Side-chain swaps in a nanobody designed against a glutathione peroxidase

Target, glutathione peroxidase from Methylobacteriaceae (possibly a single domain of it): MSDQLPDRLSVNPNSPFYDEAVLARGVGVRFKGVEKNNVEEYCVSEGWVRLSAGKTLDRAGNPMTVKLKGPVEPYFREAPEA

Starting nanobody (both chains are numbered sequentially, with no antibody numbering scheme): QVQLQESGGGLVQAGGSLRLSCAASGTISSILYMGWYRQAPGKERELVAGIDEDGEPGYADSVKSRFTISRDNAKNTVYLQMNSLKPEDTAVYYCAALTEDSSDFKYWGQGTQVTVSS

Here is the predicted structure of the unmutated complex.
Amino acid sequence: MSDQLPDRLSVNPNSPFYDEAVLARGVGVRFKGVEKNNVEEYCVSEGWVRLSAGKTLDRAGNPMTVKLKGPVEPYFREAPEA
Amino acid sequence: QVQLQESGGGLVQAGGSLRLSCAASGTISSILYMGWYRQAPGKERELVAGIDEDGEPGYADSVKSRFTISRDNAKNTVYLQMNSLKPEDTAVYYCAALTEDSSDFKYWGQGTQVTVSS
């Protein structure tokens, strides 16, 4: 039985896709082959990633995000280099 | 490398309109997303509108319905139509680009001042 990353994962505790145990292991995300910083949420099957657009929050207290459509490759960070 | 040049800022009365332009040059095929940020004195820079490579727009709640972002792919230019301007829209407006080869928004214009008088 291998640990696998979920198809969809959010760092926002208000999201139904939040998973603290998975996030605690350190998760990186490559989009079109390049790691993106500040990933708020990803979905592999739908092919998108949401990046935090800064510190501004919406009225619900969630960060504003930028959605990018394309191939998404999440991975566990087990060493200091990506 | 991507270079961004803003234009279209100025002084306008409340209720008025302005149209900002951001012309992109360089390795423009690498651009995944272009956006407009603004920064008022003493405040942090905030994203107000952005557009992806498919032309899908996104807006901050504070500007939704009043601002319209659009893209002319033939000219590699993004426009921000700002209607019903309010004094709180006063800020320096920056064009920014997120590219395939960078982890964050890496490329920024020099900014254009928008001043809305009451």

All structures, and all effects on binding, were predicted by computer rather than measured.

1. The binder bearing L32Y was predicted to engage the target much less tightly than the running best, which at this point was the starting design. Leu32, in CDR1, had packed against the target's Phe31, Lys32 and Leu68. With tyrosine there, the complex could not be modelled reliably, so no new contacts could be read. A rigid ring with a polar tip probably fitted poorly in this largely hydrophobic spot.

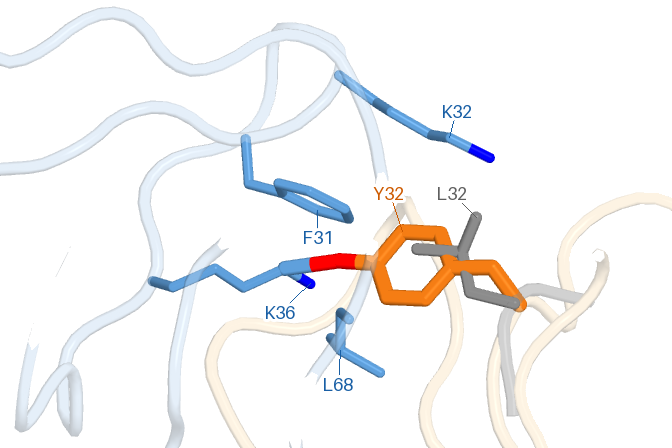
L32Y beside target Phe31, Lys32, Lys36 and Leu68, with the old side chain in gray, the new one in orange and the target's residues in blue. The close-ups each come from a single predicted structure, whose polar contacts are dashed; the text follows the consensus of the predictions, so the two can differ.

2. The E53K variant's computed grip on the target was looser than before. Glu53, in CDR2, had formed a salt bridge with the target's Lys32, and the variant had no dependable binding pose. The swap put a positive charge where it would face another, making repulsion a likely cause.

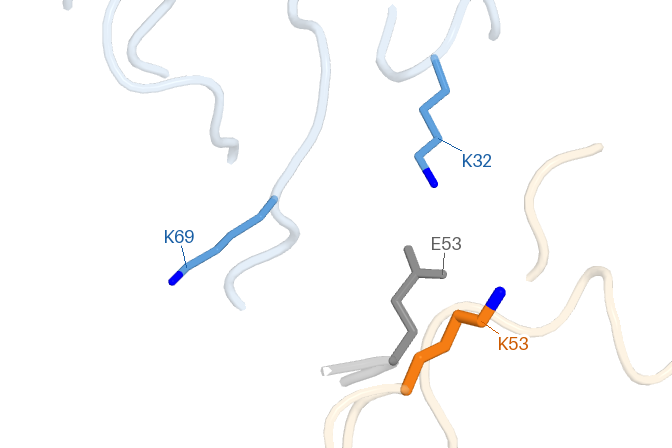
E53K with the target's Lys32 and Lys69.

3. With Y33T, E100K and D104E engineered into the binder, the target was expected to find it a much looser partner. Tyr33 in CDR1 had rested on the target's Val66 and Leu68. In CDR3, Glu100 had made a salt bridge to target Lys32 and a backbone hydrogen bond to target Lys36, while Asp104 only grazed target Asn37 and Asn38. The variant's placement was uncertain. Less hydrophobic cover and a reversed charge near lysines were both plausible costs, but the swaps were not tested separately.

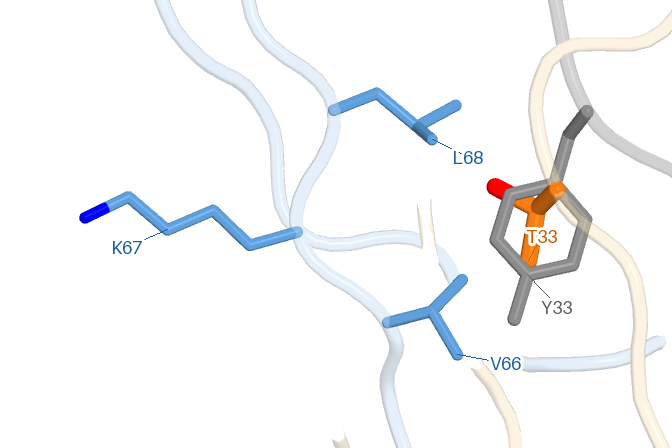
Y33T with the target's Val66, Lys67 and Leu68.

4. The binder carrying L98G was modelled as engaging the target far less tightly than the running best. Leu98 of CDR3 had packed against the target's Leu68, and no trustworthy complex emerged without it. Glycine has no side chain and allows the backbone more freedom, so the swap may have left a cavity or unsettled CDR3, beyond removing the contact itself.

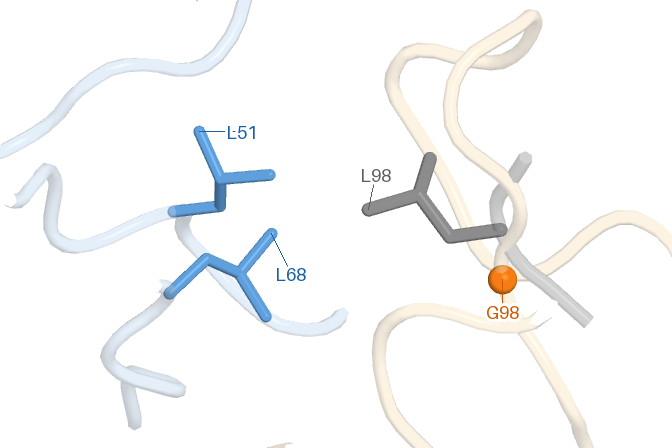
L98G with the target's Leu51 and Leu68.

5. Combining L32V, D101Y and S103D loosened the predicted grip. Leu32 had sat against target Phe31, Lys32 and Leu68, and Asp101 in CDR3 had brushed target Val34 and Lys36. Ser103 had been more involved, hydrogen bonding to the backbone of target Glu35, pairing backbone to backbone with target Asn37 and packing against that residue. The new binding mode was unresolved. Valine's shorter reach, or an aspartate near the target's acidic Glu35, could have contributed, though no single swap could be blamed.

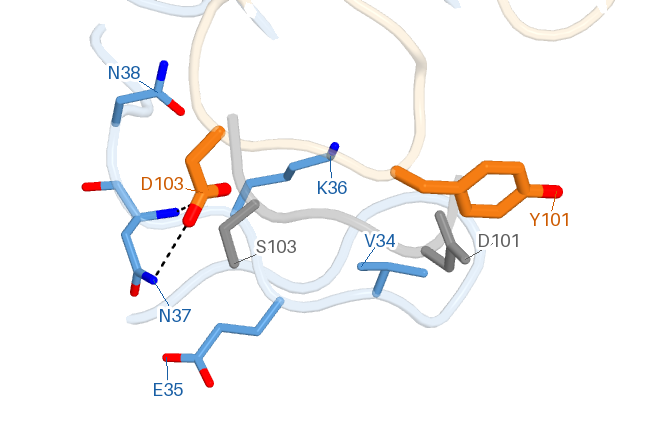
S103D and D101Y with the target's loop from Val34 to Asn38.

6. Given L32Y, D54Y and E100L together, the binder was expected to be a looser partner for the target. Leu32 had supplied packing around target Phe31 and Leu68, Asp54 in CDR2 had lain at the edge of contact with target Lys69, and Glu100 had paired with target Lys32. The model did not settle on a pose. L32Y had been unfavorable alone and may have accounted for the loss, so little could be concluded about removing the acidic side chains.

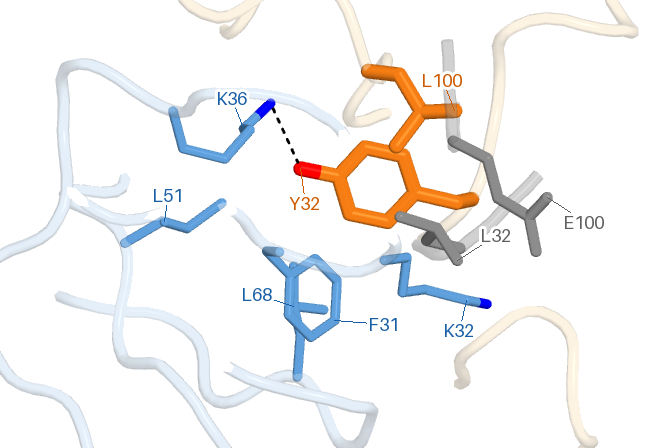
L32Y and E100L with the target's Phe31, Lys32, Lys36, Leu51 and Leu68.

7. The design bearing L32F, Y59K and D104G was computed to engage the target much less tightly than the running best, and its position on the target was unclear. Of the replaced residues, only Leu32 had been well packed. Tyr59 in CDR2 had just reached target Met64, and Asp104 had skimmed target Asn37 and Asn38. The result was consistent with a ring being unsuitable at binder position 32, although the added positive charge or a more flexible CDR3 could also have mattered.

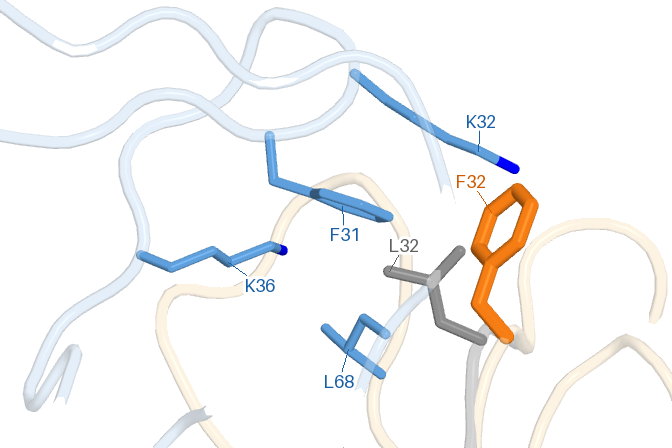
L32F, laid onto the earlier design's pose, with the target's Phe31, Lys32, Lys36 and Leu68.

8. The L32I variant's grip was predicted to be looser than that of the running best. No reliable arrangement replaced the packing of Leu32 on target Phe31, Lys32 and Leu68. Isoleucine matches leucine in size and is similarly hydrophobic, but branches one carbon closer to the backbone. This suggested that shape mattered here and that hydrophobicity alone was not enough.

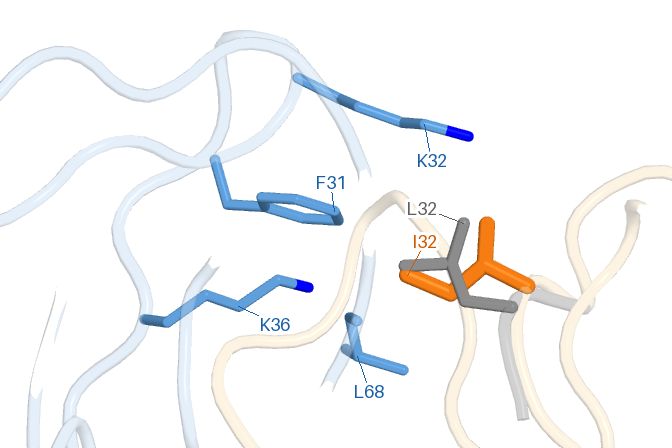
L32I with the target's Phe31, Lys32, Lys36 and Leu68.

9. With S102L in CDR3, the target was predicted to find the binder a far looser partner. Ser102 had made a backbone hydrogen bond to the target's Lys36, and the variant could not be placed with any certainty. Leucine can in principle make the same backbone bond, so the contacts did not explain the loss. A hydrophobic side chain may have been ill suited to this polar stretch of the interface.

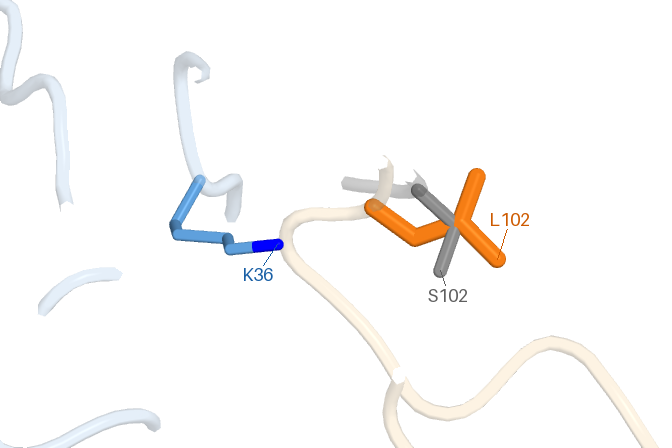
S102L, laid onto the earlier design's pose, with the target's Lys36.

10. The binder bearing Y33E, E53I and E100L was modelled as engaging the target much less tightly than the running best. Tyr33 had covered target Val66 and Leu68, and Glu53 and Glu100 had each paired with target Lys32. No credible pose was obtained. The swaps put a charge against hydrophobic residues and hydrophobic residues against a charge, a likely mismatch on both sides, though their separate effects were unknown.

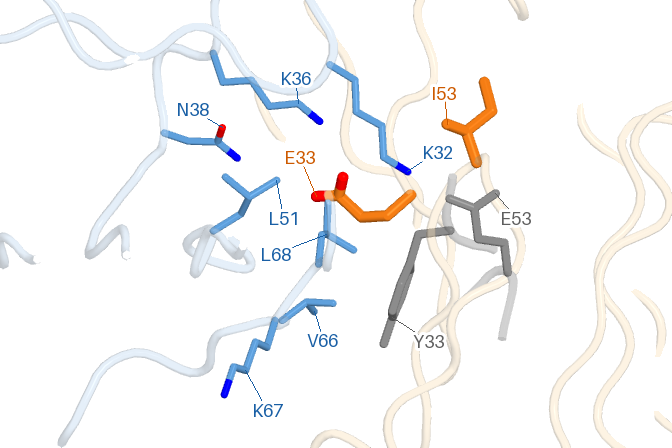
Y33E and E53I with target residues including Lys32, Val66, Lys67 and Leu68.

11. The D52S variant's computed grip was essentially no tighter or looser than before. Asp52 in CDR2 had been in marginal contact with target Lys67 and Lys69, and serine kept only a faint contact with Lys67. Elsewhere, the binder lost the packing of Leu98 on target Leu68, the salt bridge from Glu100 to target Lys32, and the packing of Ser103 on target Asn37. Neither these contacts nor the charge at position 52 appeared essential. The starting design remained the running best.

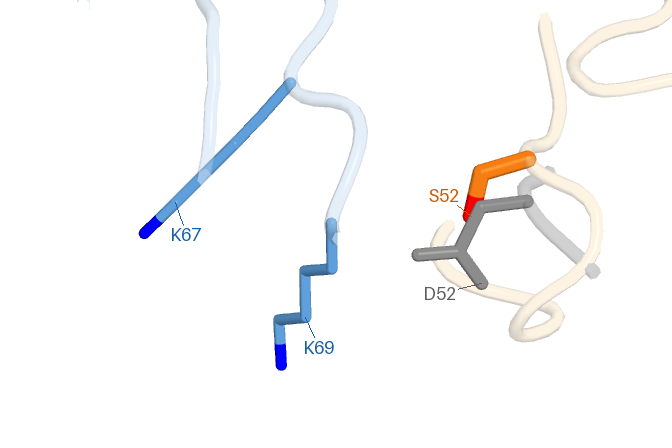
D52S with the target's Lys67 and Lys69.

12. With G58I engineered into CDR2, the target was expected to find the binder a tighter partner. Gly58 had made no consistent contact, whereas isoleucine lightly touched target Ala53, Thr65 and Val66. The binder's framework residue Leu47 gained a backbone hydrogen bond to target Thr56. Meanwhile, Leu32 stopped packing on target Lys32, and Tyr33 and Leu98 came off target Leu68. The new side chain may have filled a gap and slightly reseated the binder, since its own contacts seemed too light to explain the gain. This design became the running best.

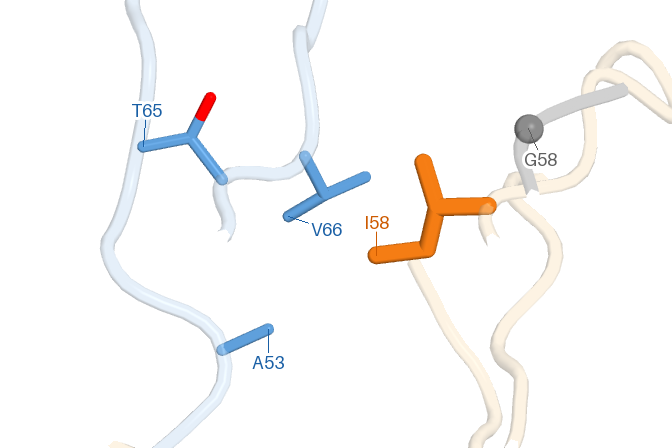
G58I with the target's Ala53, Thr65 and Val66.

13. The binder with D101E added was predicted to engage the target about as tightly as the running best. Glutamate, like aspartate, only brushed target Val34 and Lys36, as might be expected for a longer side chain of the same charge at the interface's rim. The salt bridge from binder Glu53 to target Lys32 disappeared without evident cost, suggesting that E53K had suffered more from the added positive charge than from the missing bridge. The running best was unchanged.

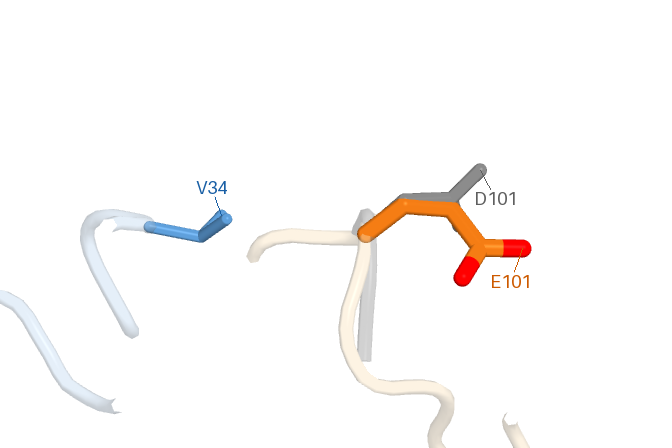
D101E with the target's Val34.

14. The S102E variant's modelled grip was about the same as before. Glu102 kept the backbone hydrogen bond that serine had made to target Lys36, and binder Asp104 gained packing against target Asn37. Since glutamate was tolerated where leucine had not been, polarity probably mattered more than size at this position. The swap was not carried forward.

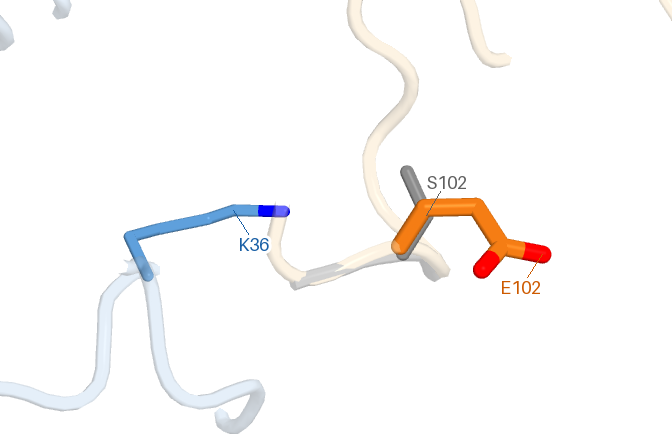
S102E with the target's Lys36.

15. With S103L, the binder was expected to be a looser partner for the target. Ser103 had hydrogen bonded to the backbone of target Glu35 and paired its own backbone with that of target Asn37. Leucine lost those bonds and simply packed against Glu35, and the neighboring Asp104 lost the hydrogen bond it made to target Asn37 in the running best. A small hydroxyl side chain apparently let CDR3 lie close along this target loop in a way that leucine could not.

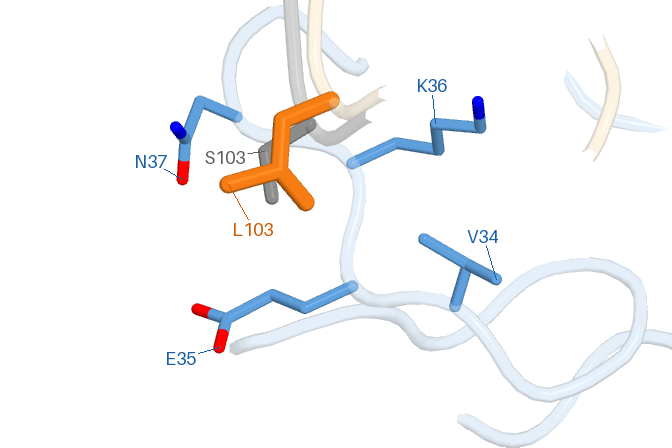
S103L with the target's Val34, Glu35, Lys36 and Asn37.

16. The binder bearing L32E, D52T and D101E was computed to engage the target more tightly than the running best. Glu32 kept leucine's packing on target Phe31 and Leu68 and added a salt bridge to target Lys36. Thr52 packed on target Leu68, where aspartate had only grazed target Val66 and Lys67, and Glu101 stayed peripheral, near target Val34. Binder Ile58 now packed on target Val66, while binder Leu47 left target Ala53 and binder Glu53 lost its bridge to target Lys32.

Glutamate, like leucine, is unbranched next to the backbone, and its methylene groups can pack while its tip reaches a lysine. Threonine offers a methyl group to a hydrophobic neighbor. D101E had been neutral alone, so the gain probably came from L32E, D52T or both. All three swaps passed into the new running best.

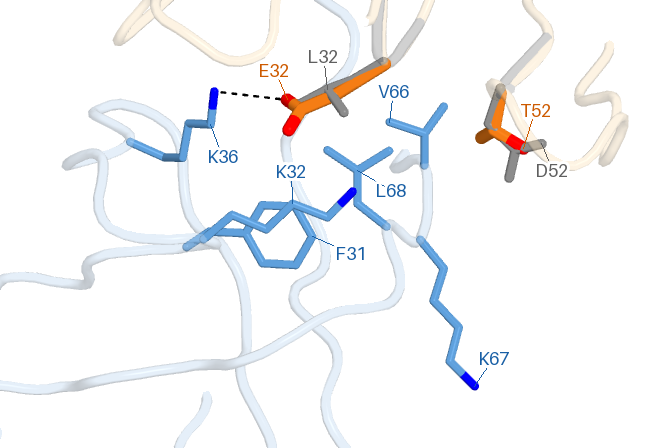
L32E and D52T with the target's Phe31, Lys32, Lys36, Val66, Lys67 and Leu68.

17. The F105L variant's predicted grip was tighter than before. Phe105 in CDR3 had packed on target Val66 in the starting design and on target Ala53 in the running best, whereas leucine made no persistent contact with the target. That change did not account for the improvement, although removing the ring may have let nearby residues settle more comfortably. The swap was kept.

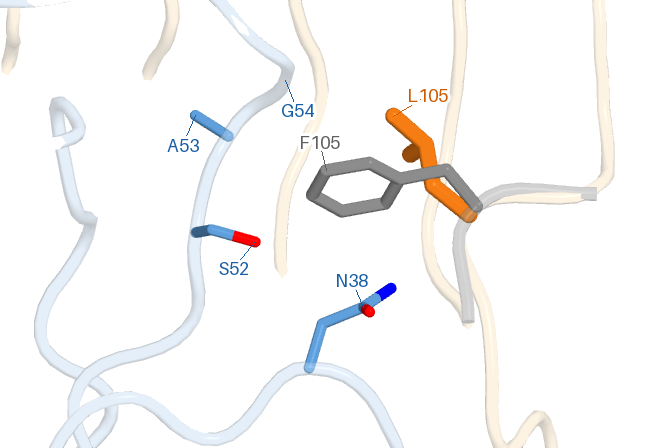
F105L with the target's Asn38, Ser52, Ala53 and Gly54.

Design 17 was the best overall, carrying L32E, D52T, G58I, D101E and F105L. Its interface was modelled with confidence, and it was predicted to bind far more tightly than the starting design.

Final sequence: QVQLQESGGGLVQAGGSLRLSCAASGTISSIEYMGWYRQAPGKERELVAGITEDGEPIYADSVKSRFTISRDNAKNTVYLQMNSLKPEDTAVYYCAALTEESSDLKYWGQGTQVTVSS

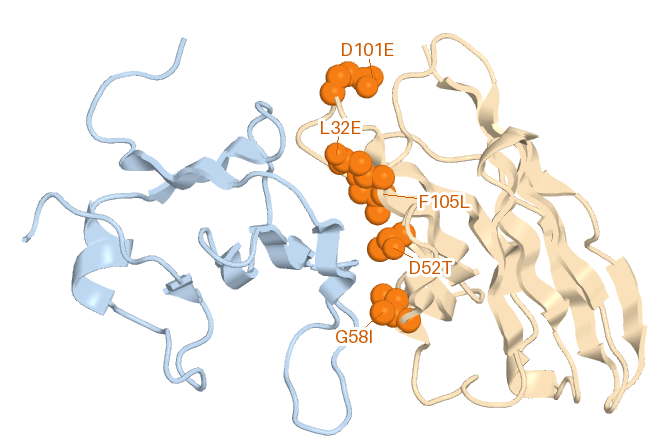
The whole final complex, with the target in pale blue, the binder in pale orange and the side chains that differ from the start as orange spheres.

The predictions favored a binder that covered the hydrophobic strand residues of the target: Phe31, Val66 and Leu68. In the final design this was done by the stem of Glu32, the ring of Tyr33, and Thr52 and Ile58, while framework residues Tyr37 and Leu47 held target Ala53, Thr56 and Met64. Position 32 did best with leucine or, alongside other swaps, a glutamate able to reach target Lys36. Isoleucine was preferred to glycine at position 58, and leucine to phenylalanine at 105.

Along the target's loop from Glu35 to Asn37, the predictions favored hydrogen bonds and polar side chains. Binder Thr99, Glu100 and Ser102 made backbone hydrogen bonds to target Lys36, and Ser103 and Asp104 bonded to target Asn37, with Ser103 also reaching the backbone of target Glu35. Position 103 appeared to need a small polar residue, whereas 102 accepted serine or glutamate and 101 either acid. The predictions argued against a ring or a branch next to the backbone at position 32, a positive charge facing target Lys32, glycine at 98, and leucine at 102 or 103.